The binder covered a patch of an N-acetyltransferase domain-containing protein from Hyphomicrobiales. The patch consisted of a helical stretch rich in leucine and arginine, a neighbouring loop leading into a proline and a tryptophan, and an arginine on a nearby strand. All structures and binding changes described here were predicted by computation, and none was observed experimentally.

Target sequence: MTIELRGNTKLEMKLVTNHEQLLHAYAVRAICFMDEHGVSARQVYDGNDYQATHAIAYENDEPVGTIRVRWFREFAKLERTSFLPSHRNPWIIKACAHFIFDHCARKGFDTVITHALPRPALLWQRLLDFKVSDKPRFNFVGHEGDYVELVRPIEPPGNAIGLHTDIATLFRVEGEWDEQSGFEANK

Starting binder, an 86-residue minibinder: SEELSAFLIDVMIALYGDLMTIDEMKAAIEKIKRMDGEAPEAKLMIRITELEIEIKENEEAGNEADNERLRKEARALYIEFIKGFQ

A model of the two together, with the target as the first chain:
């Protein structure tokens, strides 16, 4: 999906569907977490990537941002939000987050969560309409503060994927449910 | 304060959405000053808002010669402001 932003910035938002795109997502995350914040590789690549959906943002074919989505039975969890320093602005962040909210809704989810320290949590509340959960805050040993759980309702559309969805659509690529699969191409 | 930070983020969102008149931008600057104009994040948002006023004044005057420069300066300050919430 191409998104035009203020100042003639054009972003291409995609779900990762191949190995090259996954390598790009990992690279952006490493720049942001390992290089910039000094987080260990084991914490950054924590065993939750092969089971997740990854979103990737490109500008002029260069990866500039990525977000990981983990799927739980009743909610989607957004994690490892990573934007290169030059791309951490409200226009880019909001557009990328809404691309993901729309995907989660189309997949039939009505609830998105994330966890953040208090200052980032304030930004997510005001920019992205998250609300603080009533759960107790949680402190990991060695971390600088308590993590806050944030919850956002989303609205599945009438064509959301579910058990009623036609068989041909269920064979299609994740996030590309309006596009024919190789099974439908008859070649 | 958290109240100041929330208001500053709201001003940023309204500026991005082009939802403010010049008079509303001026009023927002005065409100930021009343709350705590010496806070570092408040100074950033005041400067950003001043740039957006100048951009809109130039547009209304039909003279956008400086606006590319002003938008570039504003973009850098938005990035700096968001660093305080990372």
């Amino acid at each position: 999906m191409t998104i035009e932003l203020r100042g003639n910035t054009k972003l291409e938002m995609k779900l990762v569907t191949n190995h090259e795109q996954l390598l790009h997502a990992y690279a952006v995350r490493a720049i942001c977490f390992m290089d910039e914040h000094g987080v260990s590789a084991r914490q950054v690549y924590d065993g939750n990537d092969y089971q997740a959906t990854h979103a990737i943002a490109y500008e002029n074919d260069e990866p500039v941002g990525t977000i990981r989505v983990r799927w739980f039975r009743e909610f989607a969890k957004l994690e490892r939000t990573s934007f290169l320093p030059s791309h951490r602005n409200p226009w880019i962040i909001k557009a990328c987050a809404h691309f993901i909210f729309d995907h989660c809704a189309r997949k039939g989810f009505d609830t998105v969560i994330t966890h953040a320290l208090p200052r980032p949590a304030l930004l997510w509340q005001r920019l992205l309409d998250f609300k603080v959960s009533d759960k107790p805050r949680f402190n990991f040993v060695g971390h600088e503060g308590d993590y806050v759980e944030l919850v956002r309702p989303i609205e599945p559309p009438g064509n959301a994927i579910g058990l009623h969805t036609d068989i041909a659509t269920l064979f299609r690529v994740e996030g590309e449910w309006d596009e024919q699969s190789g099974f439908e191409a008859n070649k | 304060s958290e109240e100041l930070s929330a208001f500053l983020i709201d001003v940023m969102i309204a500026l991005y959405g082009d939802l403010m008149t010049i008079d509303e931008m001026k009023a927002a600057i005065e409100k930021i000053k009343r709350m705590d104009g010496e806070a570092p994040e408040a100074k950033l948002m005041i400067r950003i808002t001043e740039l957006e006023i100048e951009i809109k004044e130039n547009e209304e005057a039909g003279n956008e010669a400086d606006n590319e420069r002003l938008r570039k300066e504003a973009r850098a300050l938005y990035i700096e402001f968001i660093k305080g919430f990372q």

The binder faced the target mainly with its first and fourth helices. Each round tested one mutation on the current lead, which was initially the starting design.

Round 1 tested Q86E at the binder's C-terminus, where Gln86 only grazed target Arg88 and Pro120. Predicted binding was essentially unchanged. The glutamate formed a salt bridge with Arg88 but also sat near the target's negatively charged Glu36, so attraction and repulsion may have cancelled. The mutation was not kept.

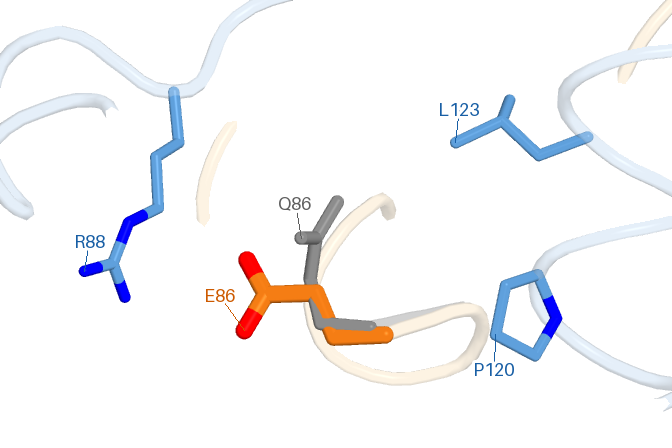
Q86E near target Arg88, Pro120 and Leu123, with the old side chain in gray, the new one in orange and target residues in blue. Dashes in these pictures mark polar contacts in a single prediction; the text goes by what most predictions agree on, which may be fewer bonds.

In round 2, E2D shortened an acidic side chain at the start of helix 1 that rested on target Leu122. The modelled interface neither improved nor deteriorated appreciably, and Glu2 stayed. Aspartate hardly reached the leucine, which suggested that this peripheral contact contributed little.

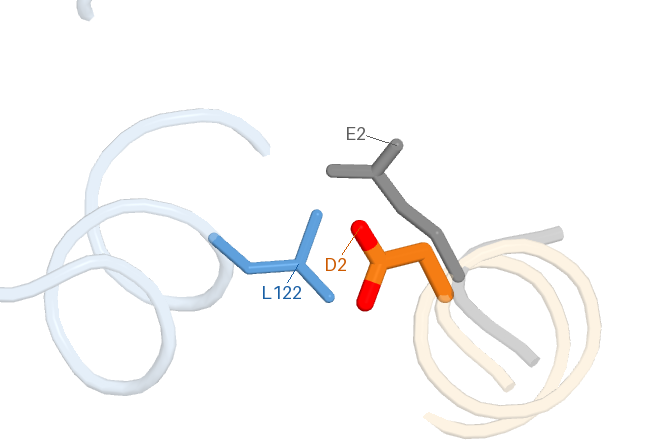
E2D beside target Leu122.

Round 3 introduced D10L in helix 1, replacing an aspartate that formed a salt bridge with target Arg126. Predicted binding was greatly reduced. No reliable bound arrangement emerged, so the leucine's contacts could not be read. Loss of the charge pair was a plausible cause, and Asp10 was retained.

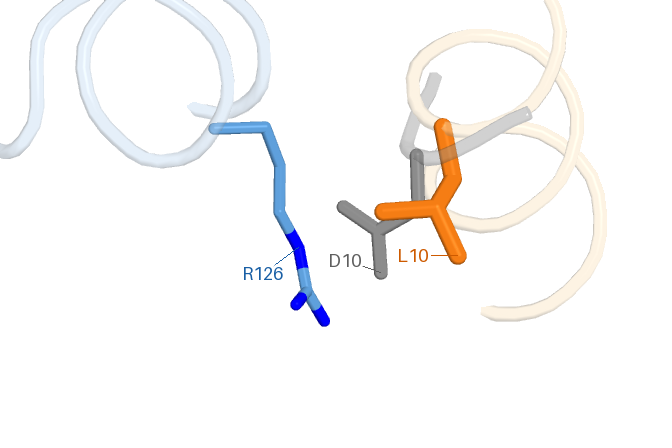
D10L with target Arg126.

Binder Tyr16, further along helix 1, lay against target Trp91, and round 4 changed it with Y16H. The modelled interface deteriorated, and the mutation was dropped. Histidine still leaned on Trp91 and even added a hydrogen bond to it, so the contacts did not explain the decline.

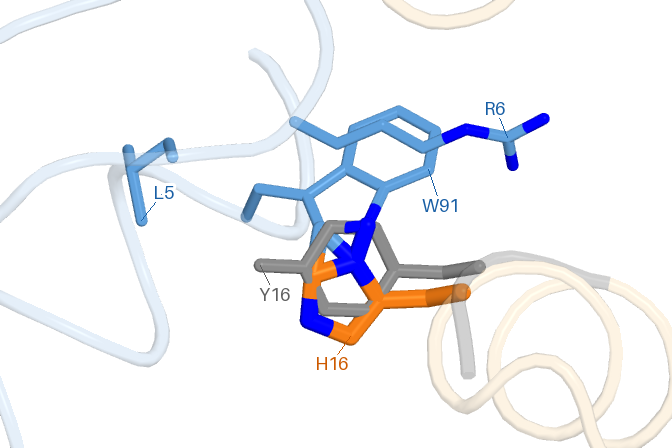
Y16H near target Leu5, Arg6 and Trp91.

Round 5 returned to binder Asp10, the partner of target Arg126, with D10F. Predicted affinity fell sharply. The binder adopted a different pose, in which the phenylalanine lay on target Leu122. The salt bridge may have helped to position helix 1, a role that a new hydrophobic contact apparently could not fill. The current lead stood.

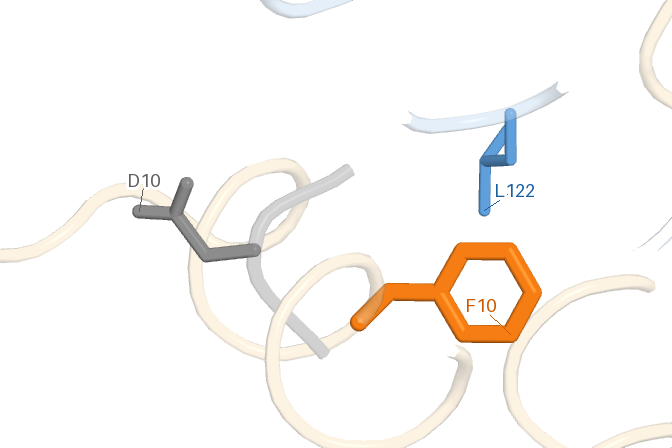
D10F near target Leu122, with the old binder laid onto the new pose.

In round 6, S5R replaced a small helix 1 residue that hydrogen-bonded to target Arg119. The change was expected to hurt binding and was set aside. The new arginine brought its positive charge close to that of Arg119, probably turning a favorable polar contact into a repulsive one.

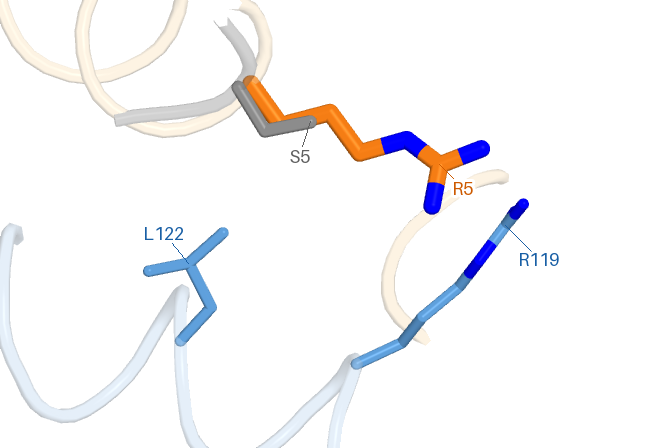
S5R beside target Arg119 and Leu122.

Round 7 tested I9K in the middle of helix 1, where the isoleucine nestled against target Leu122, Leu123 and Arg126. Predicted binding was much reduced, and the model could not place the binder with confidence. A lysine here would presumably have forced a positive charge between two leucines and next to an arginine. Ile9 remained.

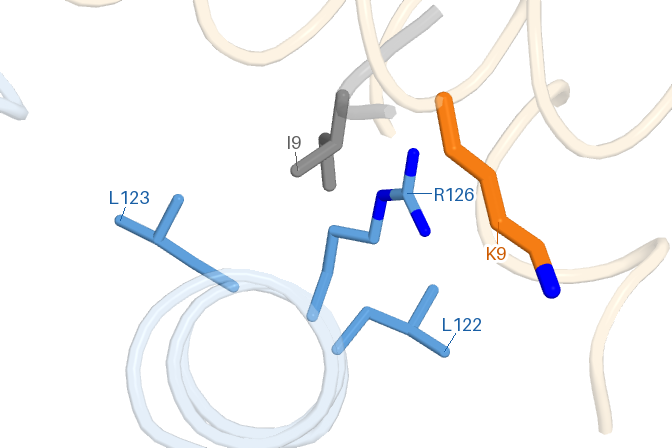
I9K with target Leu122, Leu123 and Arg126.

Round 8 made M12W at a helix 1 position where methionine contacted target Pro90. The modelled interface improved. Tryptophan spanned target Asn89, Pro90 and Leu123, and its broad ring probably covered this surface more fully than the slender methionine had.

Other contacts shifted too. Binder Ile13, Tyr16 and Ile79 gained packing against target Pro90, Asn89 and Pro85, respectively, while binder Phe85 lost touch with Leu123. Target Arg6 lost both its salt bridge with binder Glu52 and its unfavorable proximity to binder Arg71. The M12W design became the current lead.

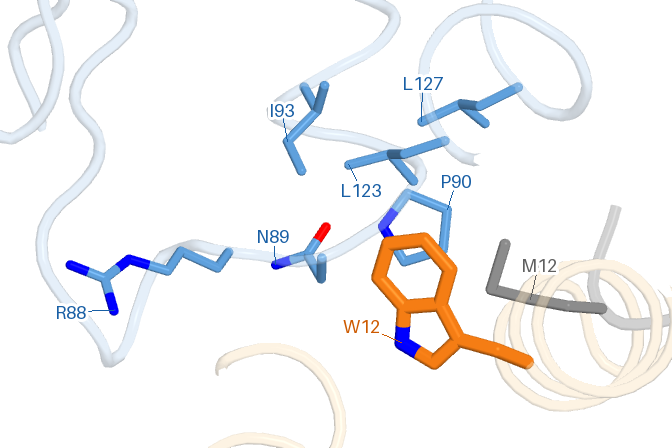
M12W among target Arg88, Asn89, Pro90, Ile93, Leu123 and Leu127.

Round 9 applied Y16E. In the current lead, binder Tyr16 lay across target Asn89, Pro90 and Trp91, hydrogen-bonded to Asn89, and made a backbone hydrogen bond with Arg6. Predicted affinity rose. Glutamate kept the hydrogen bond to Asn89 and the packing on Asn89 and Pro90. Binder Ile13 gained packing and a backbone hydrogen bond with Trp91, and binder Asp18 came to rest on Arg6, although binder Glu41 lost a salt bridge to target Arg119 and Gln86 let go of Arg88.

Removing the ring may have let Trp91 settle against Ile13. Histidine had kept a ring against Trp91, which fitted this reading, but it had been tested before Trp12 was present. Y16E joined M12W in the current lead.

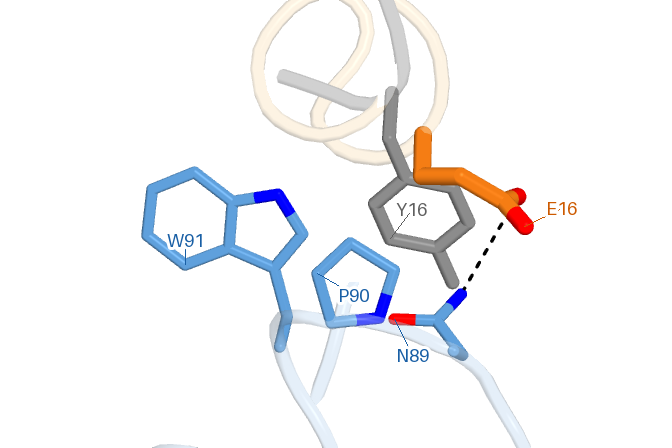
Y16E beside target Asn89, Pro90 and Trp91.

Round 10 moved to the end of helix 4 with F85L. In the current lead, the phenylalanine pressed against target Arg119 and Leu123. Predicted binding was reduced. Leucine only brushed those residues and Pro120, and the hydrogen bond from binder Ser5 to Arg119 disappeared, while binder Gln86 gained one to target His37. Hydrophobicity without the ring's reach seemed insufficient, and Phe85 was kept.

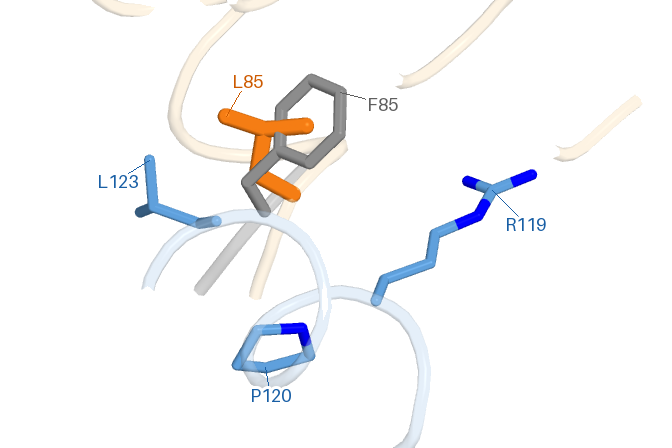
F85L near target Arg119, Pro120 and Leu123.

In round 11, W12Q replaced the binder tryptophan that covered target Asn89, Pro90 and Leu123. The modelled interface deteriorated. Glutamine touched only Pro90, as methionine had, and new contacts from binder Glu41 to target Arg119 and from Gln86 to Arg88 did not compensate. This supported the idea that broad coverage mattered here, and Trp12 stayed.

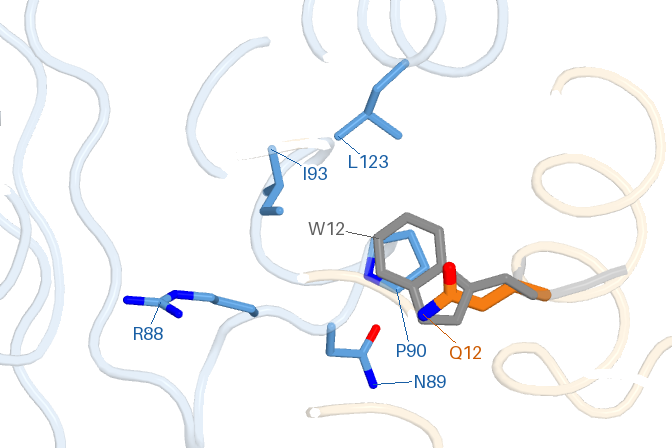
W12Q among target Arg88, Asn89, Pro90, Ile93 and Leu123.

Round 12 tested I9Q on the binder isoleucine lying against target Leu122, Leu123 and Arg126. Predicted affinity fell steeply, and the mutation was discarded. Glutamine hydrogen-bonded to the backbone of target Arg119 and Leu123 but packed only on Leu123. Arg119 also gained bonds to binder Glu41 and Phe81 while losing the one to Ser5. Taken with the lysine result, this suggested that the site needed hydrophobic packing, which extra polar bonds could not replace.

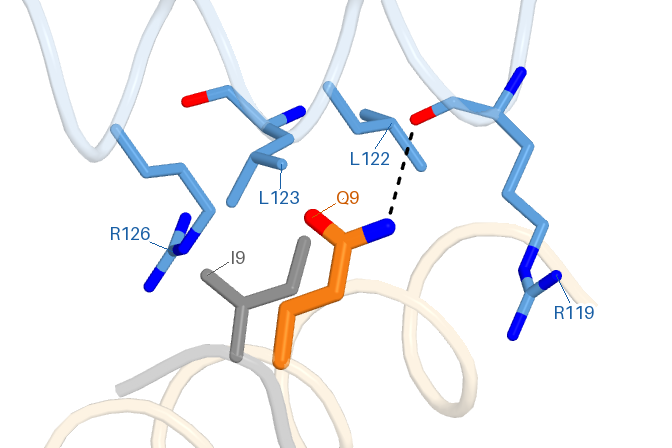
I9Q with target Arg119, Leu122, Leu123 and Arg126.

Round 13 reversed a charge in helix 4 with R75D, where the arginine made only glancing contact with target Asn89. Predicted binding was about the same, and the current lead was retained. Aspartate found no lasting partner on the target. Binder Trp12 slipped off Asn89, and binder Asp18 left target Arg6 as Arg71 approached it. Position 75 probably lay too far out to matter much.

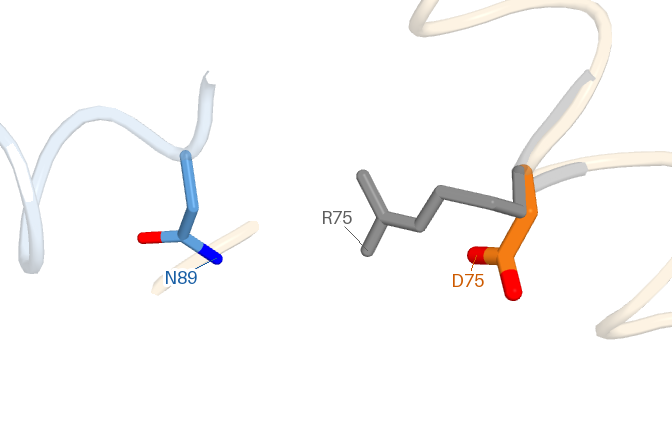
R75D near target Asn89.

In round 14, D10W put a large aromatic residue in place of the binder aspartate paired with target Arg126. The mutation was expected to hurt binding and was not carried forward. Tryptophan made no persistent target contact, though binder Ile82 and Gln86 gained packing on target Leu123 and Arg88, respectively. The penalty was milder than with leucine or phenylalanine, which had been tested on an earlier lead, but all three pointed to the value of the salt bridge.

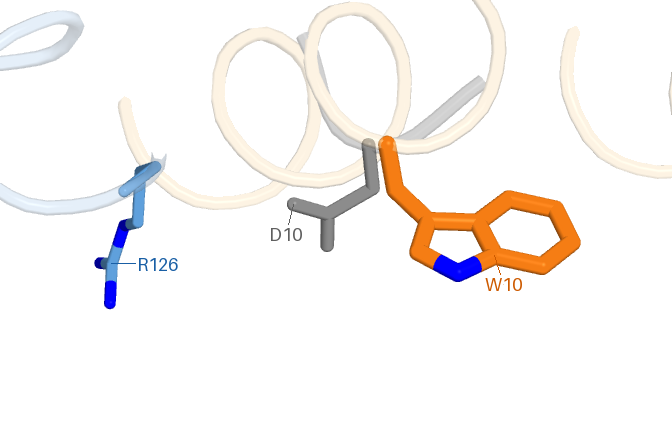
D10W with target Arg126.

Round 15 tested F85A, removing the binder ring that lay on target Arg119 and Leu123. The modelled interface deteriorated badly. Alanine scarcely reached Arg119 and Pro120, and Arg119 again lost its hydrogen bond to binder Ser5, while gaining a salt bridge with Glu41. The penalty grew from leucine to alanine, suggesting that the ring filled space and perhaps held Arg119 in position. Phe85 remained.

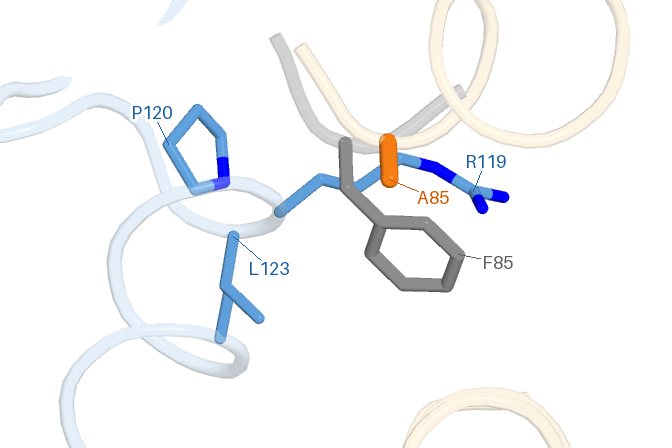
F85A near target Arg119, Pro120 and Leu123.

Round 16 made I13G in helix 1, where the isoleucine packed against target Pro90, Trp91 and Leu127 and shared a backbone hydrogen bond with Trp91. Predicted binding was greatly reduced, and the mutation was rejected. Glycine preserved only the backbone bond. Among other shifts, binder Ile9 moved from target Leu122 to Leu127, and Glu16 lost its hydrogen bond to Asn89. Glycine probably left a hydrophobic cavity and may also have loosened the helix.

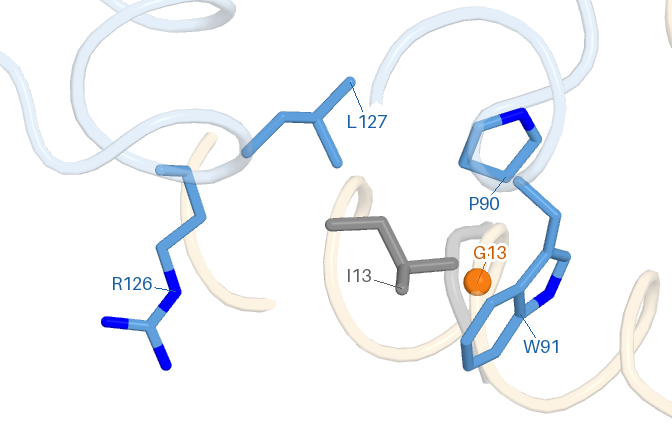
I13G among target Pro90, Trp91, Arg126 and Leu127.

The best design overall was the one from round 9, carrying M12W and Y16E. Its predicted binding was greatly improved over the starting design, and its interface was modelled with confidence.

Final binder: SEELSAFLIDVWIALEGDLMTIDEMKAAIEKIKRMDGEAPEAKLMIRITELEIEIKENEEAGNEADNERLRKEARALYIEFIKGFQ

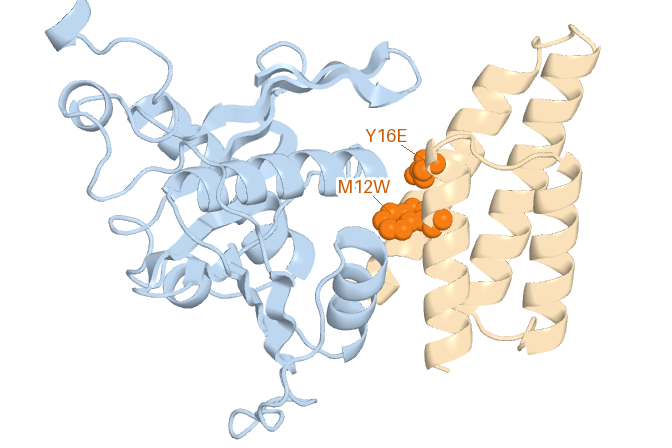
The whole final complex, with the target in pale blue, the binder in pale orange and the side chains that differ from the start as orange spheres.

For this target, the predictions favored a hydrophobic core on the binder's first helix: Ile9 against target Leu122 and Leu123, a broad ring at position 12 across Asn89, Pro90 and Leu123, and Ile13 against Pro90, Trp91 and Leu127. From helix 4, a large aromatic residue at position 85 suited target Arg119 and Leu123. Around this core they favored well-matched polar residues, with Asp10 pairing with target Arg126, a small hydrogen-bonding Ser5 at Arg119, and Glu16 at Asn89, at least alongside Trp12. Binder positions 2, 75 and 86 tolerated the single change tried at each.

The predictions argued against polar or charged residues at binder position 9, smaller side chains at 12, 13 or 85, hydrophobic replacements for Asp10, and a positive charge at position 5 facing target Arg119. An added hydrogen bond or salt bridge was not in itself enough to raise predicted affinity, especially when it came at the cost of packing.